A phenylalanine on a helix is the only aromatic residue in this site on the target, a PqqD family protein from Eubacteriales. The rest of the site spreads over helices, strands and loops. The binder is a 71-residue minibinder with three helices and a short strand. All structures and binding effects here are computed, not measured.

Target sequence: MKVKSGLMLREIAGEWVVVPLGARVVELNGIITLTESGAFLWRLLEKGAEENELTAALLKEYDIDEATARSDIGRFLDTIRQNSLCEAEVAKEAGEVK

Starting binder: SSQAEEFLEGLQYVFDTAKEQGKKSPVPFVIIPGSEEAKKLLKFFAEALKEPEDEEEQERALDEAVEKLLN

In silico complex, binder last:
């Protein structure tokens, strides 16, 4: 999964905020905030990362168990998908229906 | 008009809302819906970023605009 372009991660007044640009402003109709750990995951998704990669990175960086990490990553990614914040994945629709 | 006051009110609302939702998850991802306060922030960001064409310039313009309002 990779997050769409036009979603700018910035630290504003000590908080992490994702600022929508261009078409993302209308699509999102809102503002995204992240904790430090959320910003950590978001930066990985800017480069592209799979769920297992995010889970491994989260376990390495934070002291939590794997089941909790997988649950939280799953919810994080589901929120991204439900709000159309990710680019089309290779296995996802691929822009064609036959 | 008191753009700085509106910006700070919207910012405070967004951060307070995020803090409340963040208590429910160790990795919070908070979408602040298009409330009146959130719309003020979105409008401010859109205006600050409409002129720059380059992403690097947009980041700099956003940081500058925020500093202007907070000072």
């Amino acid at each position: 999964m990779k997050v769409k372009s036009g979603l700018m991660l910035r630290e504003i007044a000590g908080e992490w905020v994702v600022v929508p640009l261009g078409a993302r402003v209308v699509e999102l109709n809102g503002i995204i905030t992240l904790t430090e750990s959320g910003a950590f995951l978001w930066r990985l998704l800017e480069k592209g990362a799979e769920e297992n990669e995010l889970t491994a990175a989260l376990l390495k960086e934070y002291d939590i168990d794997e089941a909790t990490a997988r649950s939280d990553i799953g919810r994080f990614l589901d929120t991204i998908r439900q709000n159309s914040l990710c680019e089309a994945e290779v296995a996802k629709e691929a822009g064609e229906v036959k | 008009s008191s753009q700085a006051e509106e910006f700070l009110e919207g910012l405070q609302y967004v951060f307070d809302t995020a803090k409340e939702q963040g208590k429910k998850s160790p990795v919070p991802f908070v979408i602040i819906p298009g409330s009146e306060e959130a719309k003020k922030l979105l409008k401010f960001f859109a205006e600050a970023l409409k002129e720059p064409e380059d992403e690097e310039e947009q980041e700099r313009a956003l940081d500058e605009a925020v500093e202007k309002l907070l000072n």

## Variant 1

Swapping in V27T, E59A and L62I improves predicted binding. The starting binder has no reliable placement, but this one does: A59 on its third helix rests against the target's M8 and R10, while I62 and the loop residue T27 only graze the target. No single swap can take the credit, and all three are kept.

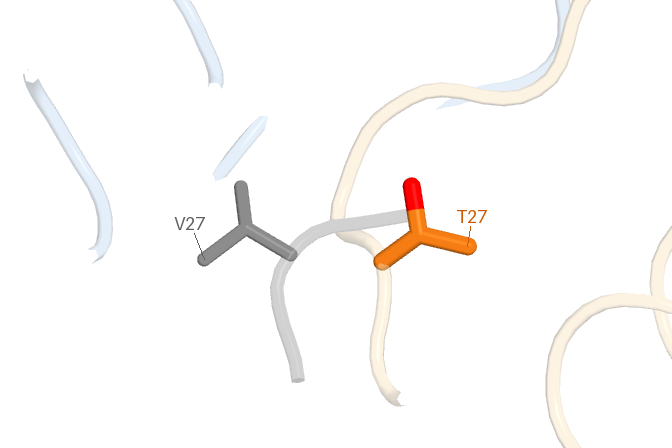
V27T, with the old binder laid onto the new pose; close-ups show old side chains gray, new ones orange and target residues blue, though none is near enough here. In every panel, a dashed line is a polar contact in that particular model; a bond that most other predictions lack is treated as absent in the text.

## Variant 2

With A18F, P28A and L41R, the binder is expected to bind far less avidly. Previously, A18 met the target's T33, P28 its F76 and L41 its I31; now no dependable pose emerges. Crowding near the target's strand, or a charge against its nonpolar I31, could be responsible.

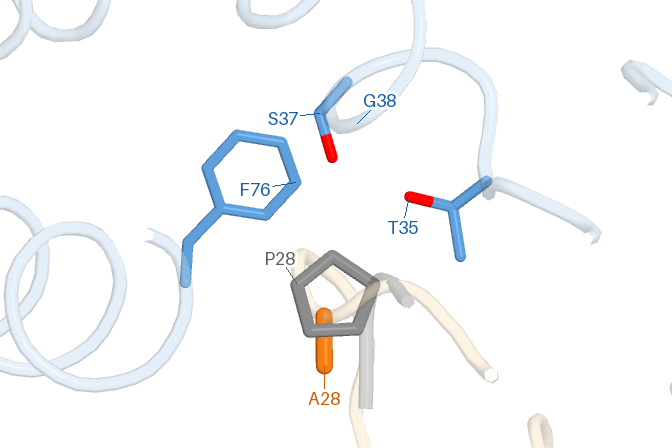
P28A beside target T35, S37, G38 and F76.

## Variant 3

The prediction for F45Y and V66F is strongly affinity-reducing. F45, on the second helix, lay against the target's I12 and V19, and V66 brushed that same I12. Placement becomes uncertain, perhaps because this greasy patch accommodates neither a hydroxyl nor another ring.

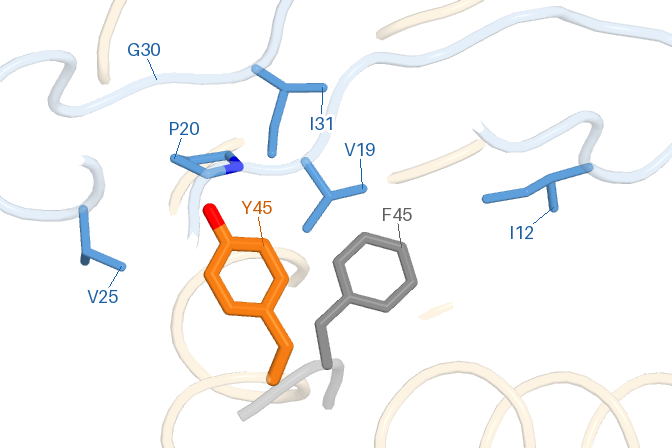
F45Y with target residues including I12, V19 and I31.

## Variant 4

The binder with A38L and F45W is predicted to underperform the best design so far. A38 skimmed the target's I31, while F45 covered its I12 and V19. Both swaps enlarge the second helix's contact face, so crowding may explain why the pose is no longer clear.

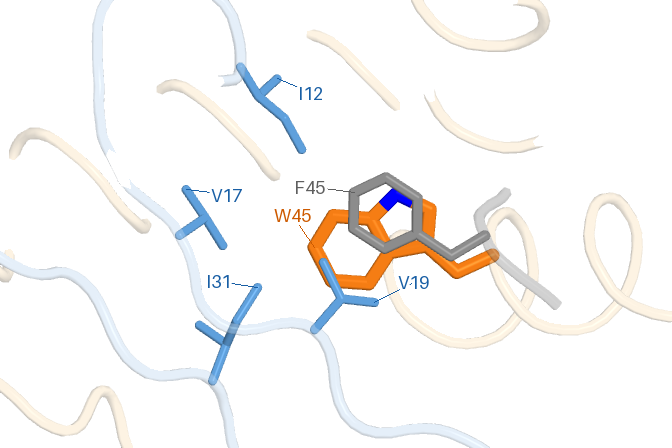
F45W beside target I12, V17, V19 and I31.

## Variant 5

Calculations indicate that I32S and A59S strongly disfavor complex formation. The binder's strand residue I32 packed against the target's I31 and hydrogen-bonded to its backbone; A59 met target M8 and R10. Serine could keep the backbone bond but offers less nonpolar surface, a possible reason no firm pose remains.

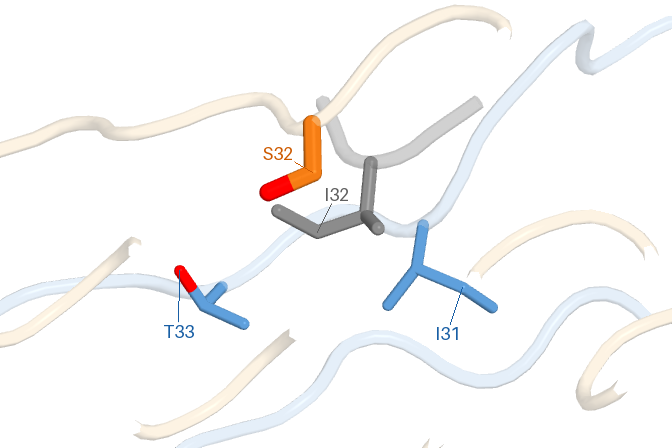
I32S beside target I31 and T33.

## Variant 6

Together, V14I, I32L and F45M greatly weaken predicted binding. Binder V14 and I32 both leaned on the target's I31, and F45 on its I12 and V19. The replacements are all hydrophobic, yet the complex is unresolved, suggesting that shape matters too.

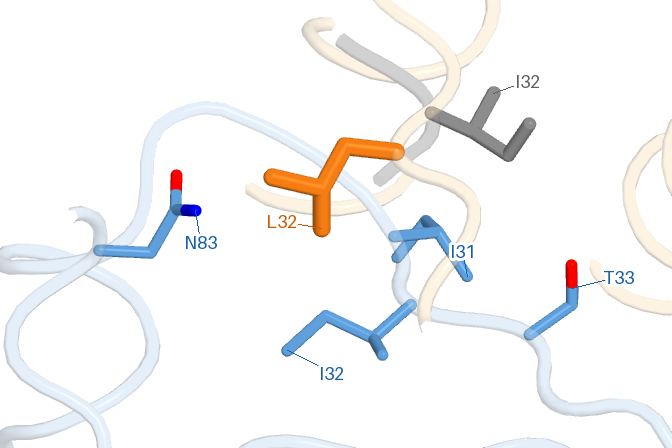
I32L beside target I31, I32, T33 and N83.

## Variant 7

With P28S, E55D and A59E, the modelled binder holds the target less avidly. P28 touched the target's F76, E55 skimmed its G6 and M8, and A59 met its M8 and R10. Glutamate returns to position 59, as in the start, and again no trustworthy pose appears, though the other swaps may contribute.

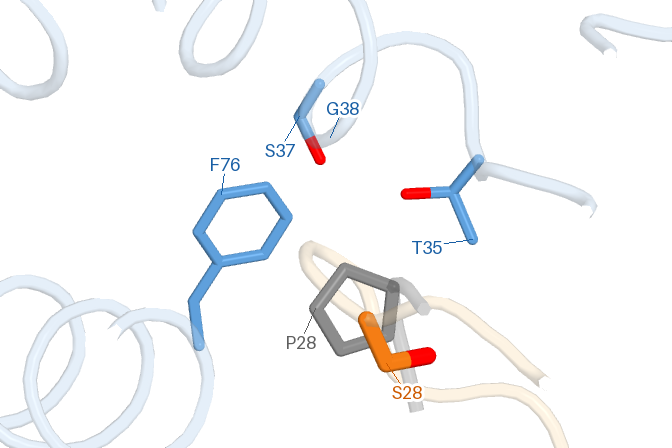
P28S beside target T35, S37, G38 and F76.

## Variant 8

The computed effect of I31T, G34Y and F45N is affinity-reducing. Binder I31 rested on target N83, and G34 shared a backbone hydrogen bond with target N29. The new contacts cannot be read reliably, but asparagine seems a poor replacement for a ring covering the target's I12 and V19.

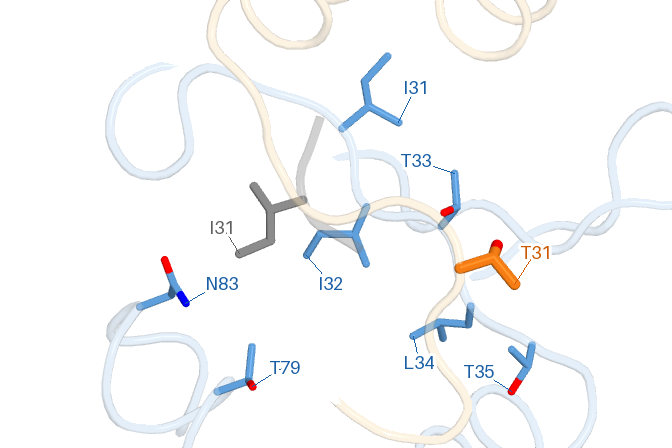
I31T, laid onto the earlier design's pose, near target I31 to T35, T79 and N83.

## Variant 9

The binder with F7W, L41Y and E55L falls far behind the best design so far in predicted binding. F7 and E55 made only glancing contacts, whereas L41 sat against target I31. Tyrosine may fit badly there, but without a credible pose the cause stays open.

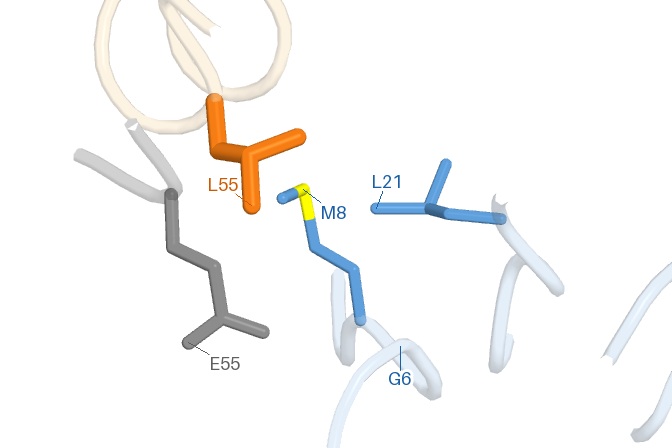
E55L, laid onto the earlier design's pose, near target G6, M8 and L21.

## Variant 10

Calculations indicate that K19R, P28G and G34A strongly favor complex formation. G28 gives up proline's contact with target F76 and its backbone bond to target T35, but binder P26 and T27 gain hydrogen bonds to T35. Glycine's flexibility plausibly lets the loop resettle. A34 keeps the backbone bond to target N29 and adds packing there, while position 19 makes no lasting contact before or after. All three swaps carry forward.

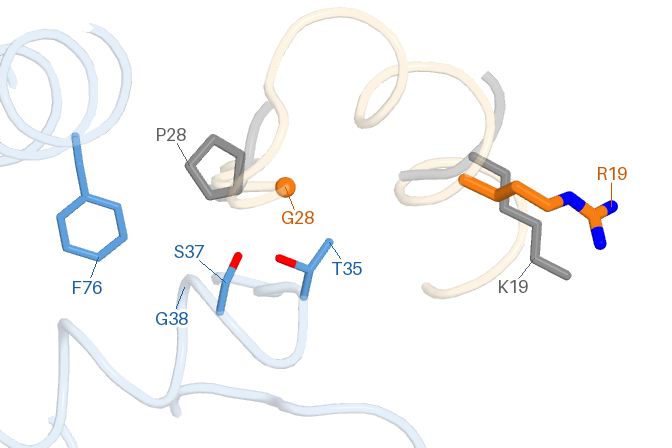
P28G and K19R, with target T35, S37, G38 and F76.

## Variant 11

Introducing V14D, T27S and F45W sharply weakens predicted binding. V14 lay on target I31, and T27 on target G38 and F76. The binder now lacks a clear placement, which could reflect a charge beside nonpolar surface, the loss of threonine's methyl group or the larger ring at 45.

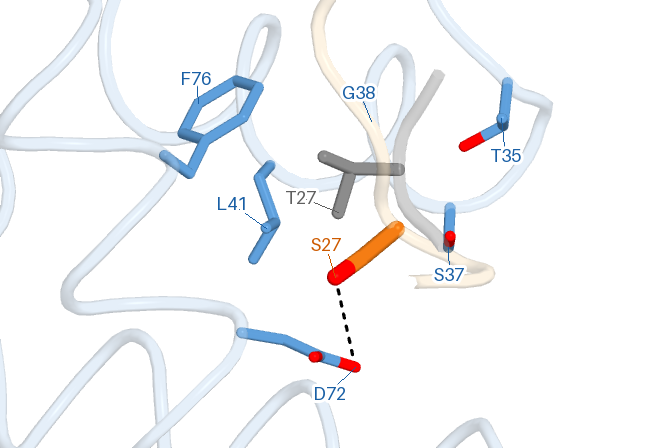
T27S with target residues including T35, G38 and F76.

## Variant 12

With V14P, F15Y and A59Q, the binder is expected to bind much less avidly. V14 contacted the target's I31, F15 its E15 and V17, and A59 its R10. No secure pose remains, possibly because proline, lacking a backbone NH, disrupts the first helix.

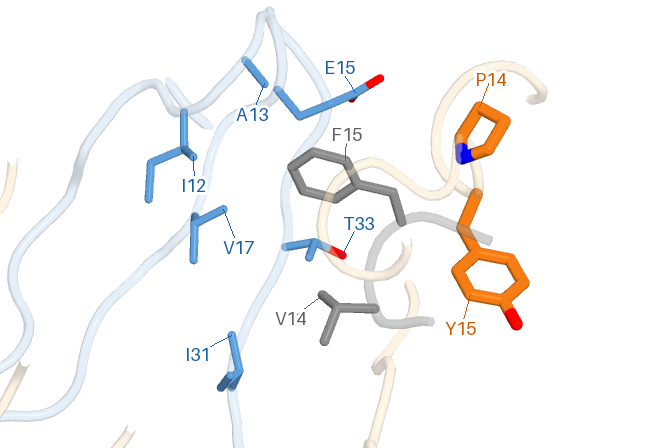
F15Y and V14P, laid onto the earlier design's pose, near target residues including E15, V17 and I31.

## Variant 13

The prediction for T27V, G28Y and A34G is strongly affinity-reducing. Y28 packs broadly, reaching target L41 and F76, and hydrogen-bonds to target T35 and D72. However, binder positions 26 and 27 lose packing and some of their bonding to T35, and G34 loses its bond to target N29. One residue's gains apparently cannot repay the losses elsewhere.

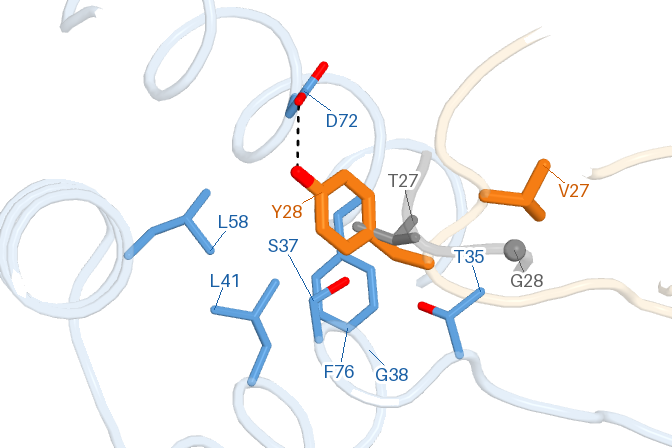
G28Y and T27V with target residues including T35, L41, D72 and F76.

## Variant 14

The binder with F29V, L49F and V66D is predicted to underperform the best design so far by a wide margin. In the loop, V29 retains target L34, F76 and T79 but loses target I32, W42, I80 and L85. F49 trades target L21 for a broader patch, D66 leaves target I12, and the loop's bonds to target T35 shift toward G28. That shift or the new charge may be costly.

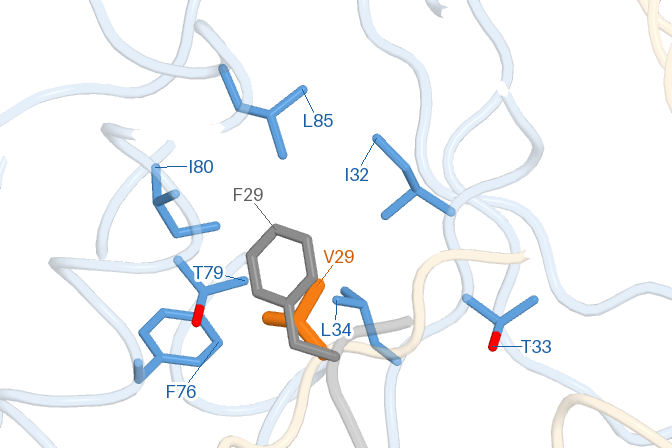
F29V with target residues including I32, L34, F76 and T79.

## Variant 15

Calculations indicate that T27L and V66A favor complex formation. L27 preserves the backbone bonds to target T35 and, besides target F76, now reaches S37, L41 and D72. A longer nonpolar side chain seems to suit this space between the target's helices. A66 only brushes target I12, where valine packed. Both swaps are kept.

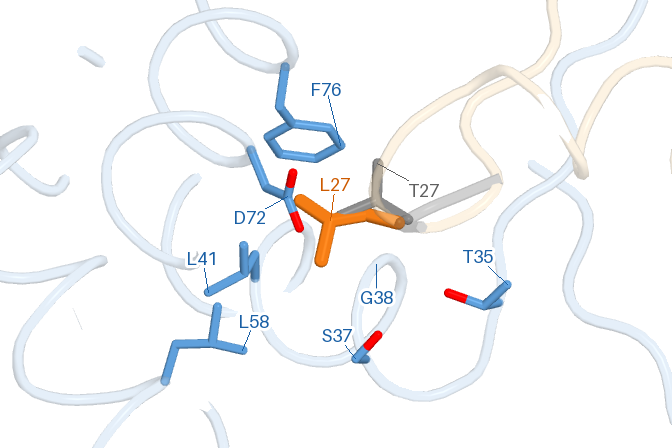
T27L with target residues including T35, L41, D72 and F76.

## Variant 16

Combining F7M, A18V and L27E greatly weakens predicted binding. F7 grazed the target's I12, A18 met its T33, and L27 nestled against its L41, D72 and F76. The pose becomes doubtful, perhaps because glutamate would face both nonpolar side chains and another acid.

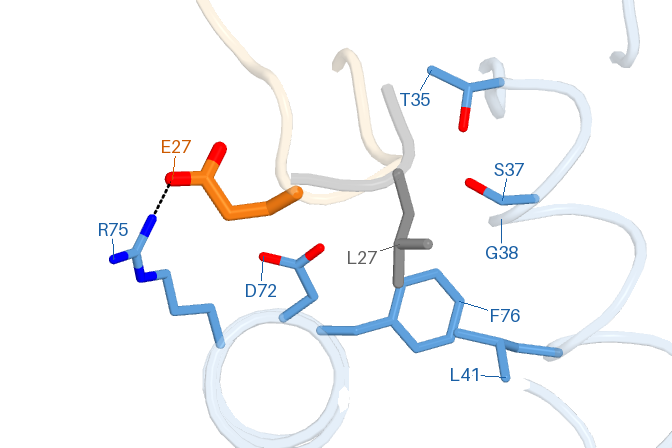
L27E with target residues including L41, D72 and F76.

## Variant 17

With F15L, F29I and Q58K, the modelled binder holds the target more avidly. I29 covers less than phenylalanine but, unlike valine earlier, keeps target I32. Nearby, P26 gains target F76 and L27 gains target I73, suggesting a better-seated loop. L15 keeps target E15 but loses V17, and K58 touches target M8 as glutamine did. The three swaps carry forward together.

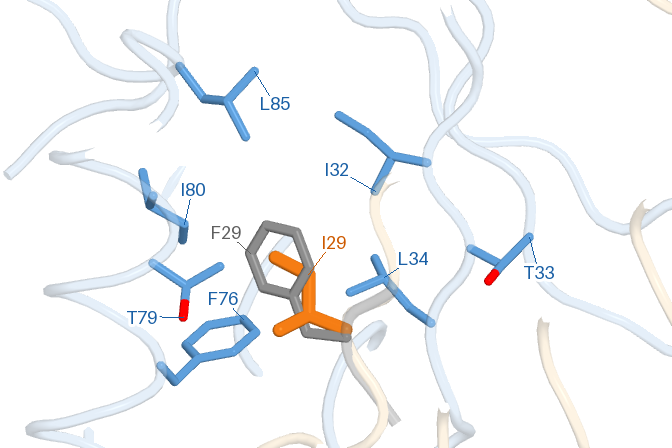
F29I with target residues including I32, L34, F76 and T79.

## Variant 18

The computed effect of L27S, A38L and E67R is strongly affinity-reducing. S27 exchanges leucine's contacts with target T35, L41, D72, I73 and F76 for R75 alone, and binder L41 loses target I31. Neither L38 nor R67 engages the target steadily. Serine is probably too small and polar to stand in for leucine.

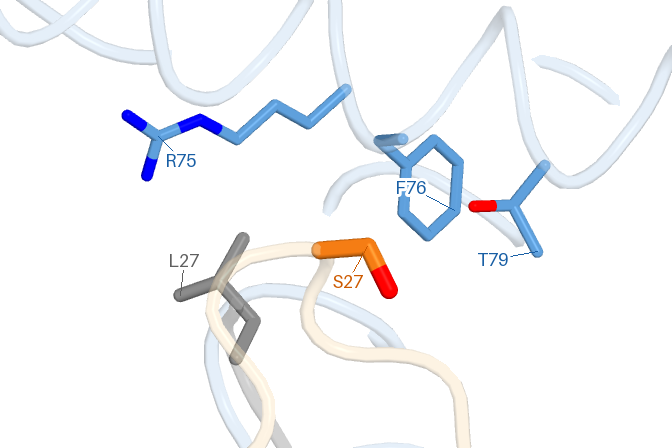
L27S, with the old binder laid onto the new pose, near target R75, F76 and T79.

## The resulting design

The best design overall is variant 17, predicted to bind far better than the start: SSQAEEFLEGLQYVLDTAREQGKKSPLGIVIIPASEEAKKLLKFFAEALKEPEDEEEKARAIDEAAEKLLN

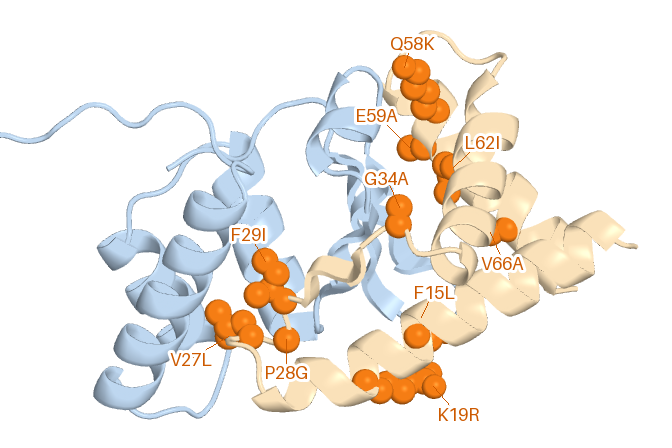
The final complex, with the target pale blue, the binder pale orange and side chains that differ from the start as orange spheres.

The predictions favor a binder loop fitted around the target's F76: proline at 26, leucine at 27, flexible glycine at 28 and isoleucine at 29. Backbone hydrogen bonds then run from binder L27, V30, I32 and A34 to target T35, T33, I31 and N29, respectively.

On the binder's helices, they favor nonpolar V14, L41 and L42 around the target's I31, and phenylalanine at 45 over its I12, V17 and V19. Small A59 and nonpolar I62 lie against the target's R10, which forms a salt bridge with binder D63.

Because the swaps come in groups, individual preferences remain inferences. Still, the predictions disfavor variants that put charge against the nonpolar patches, place serine or glutamate at 27, introduce proline into the first helix, or replace the binder's I32 or F45. They also argue against added bulk that gains contacts at the expense of the loop's fit along the target's T35.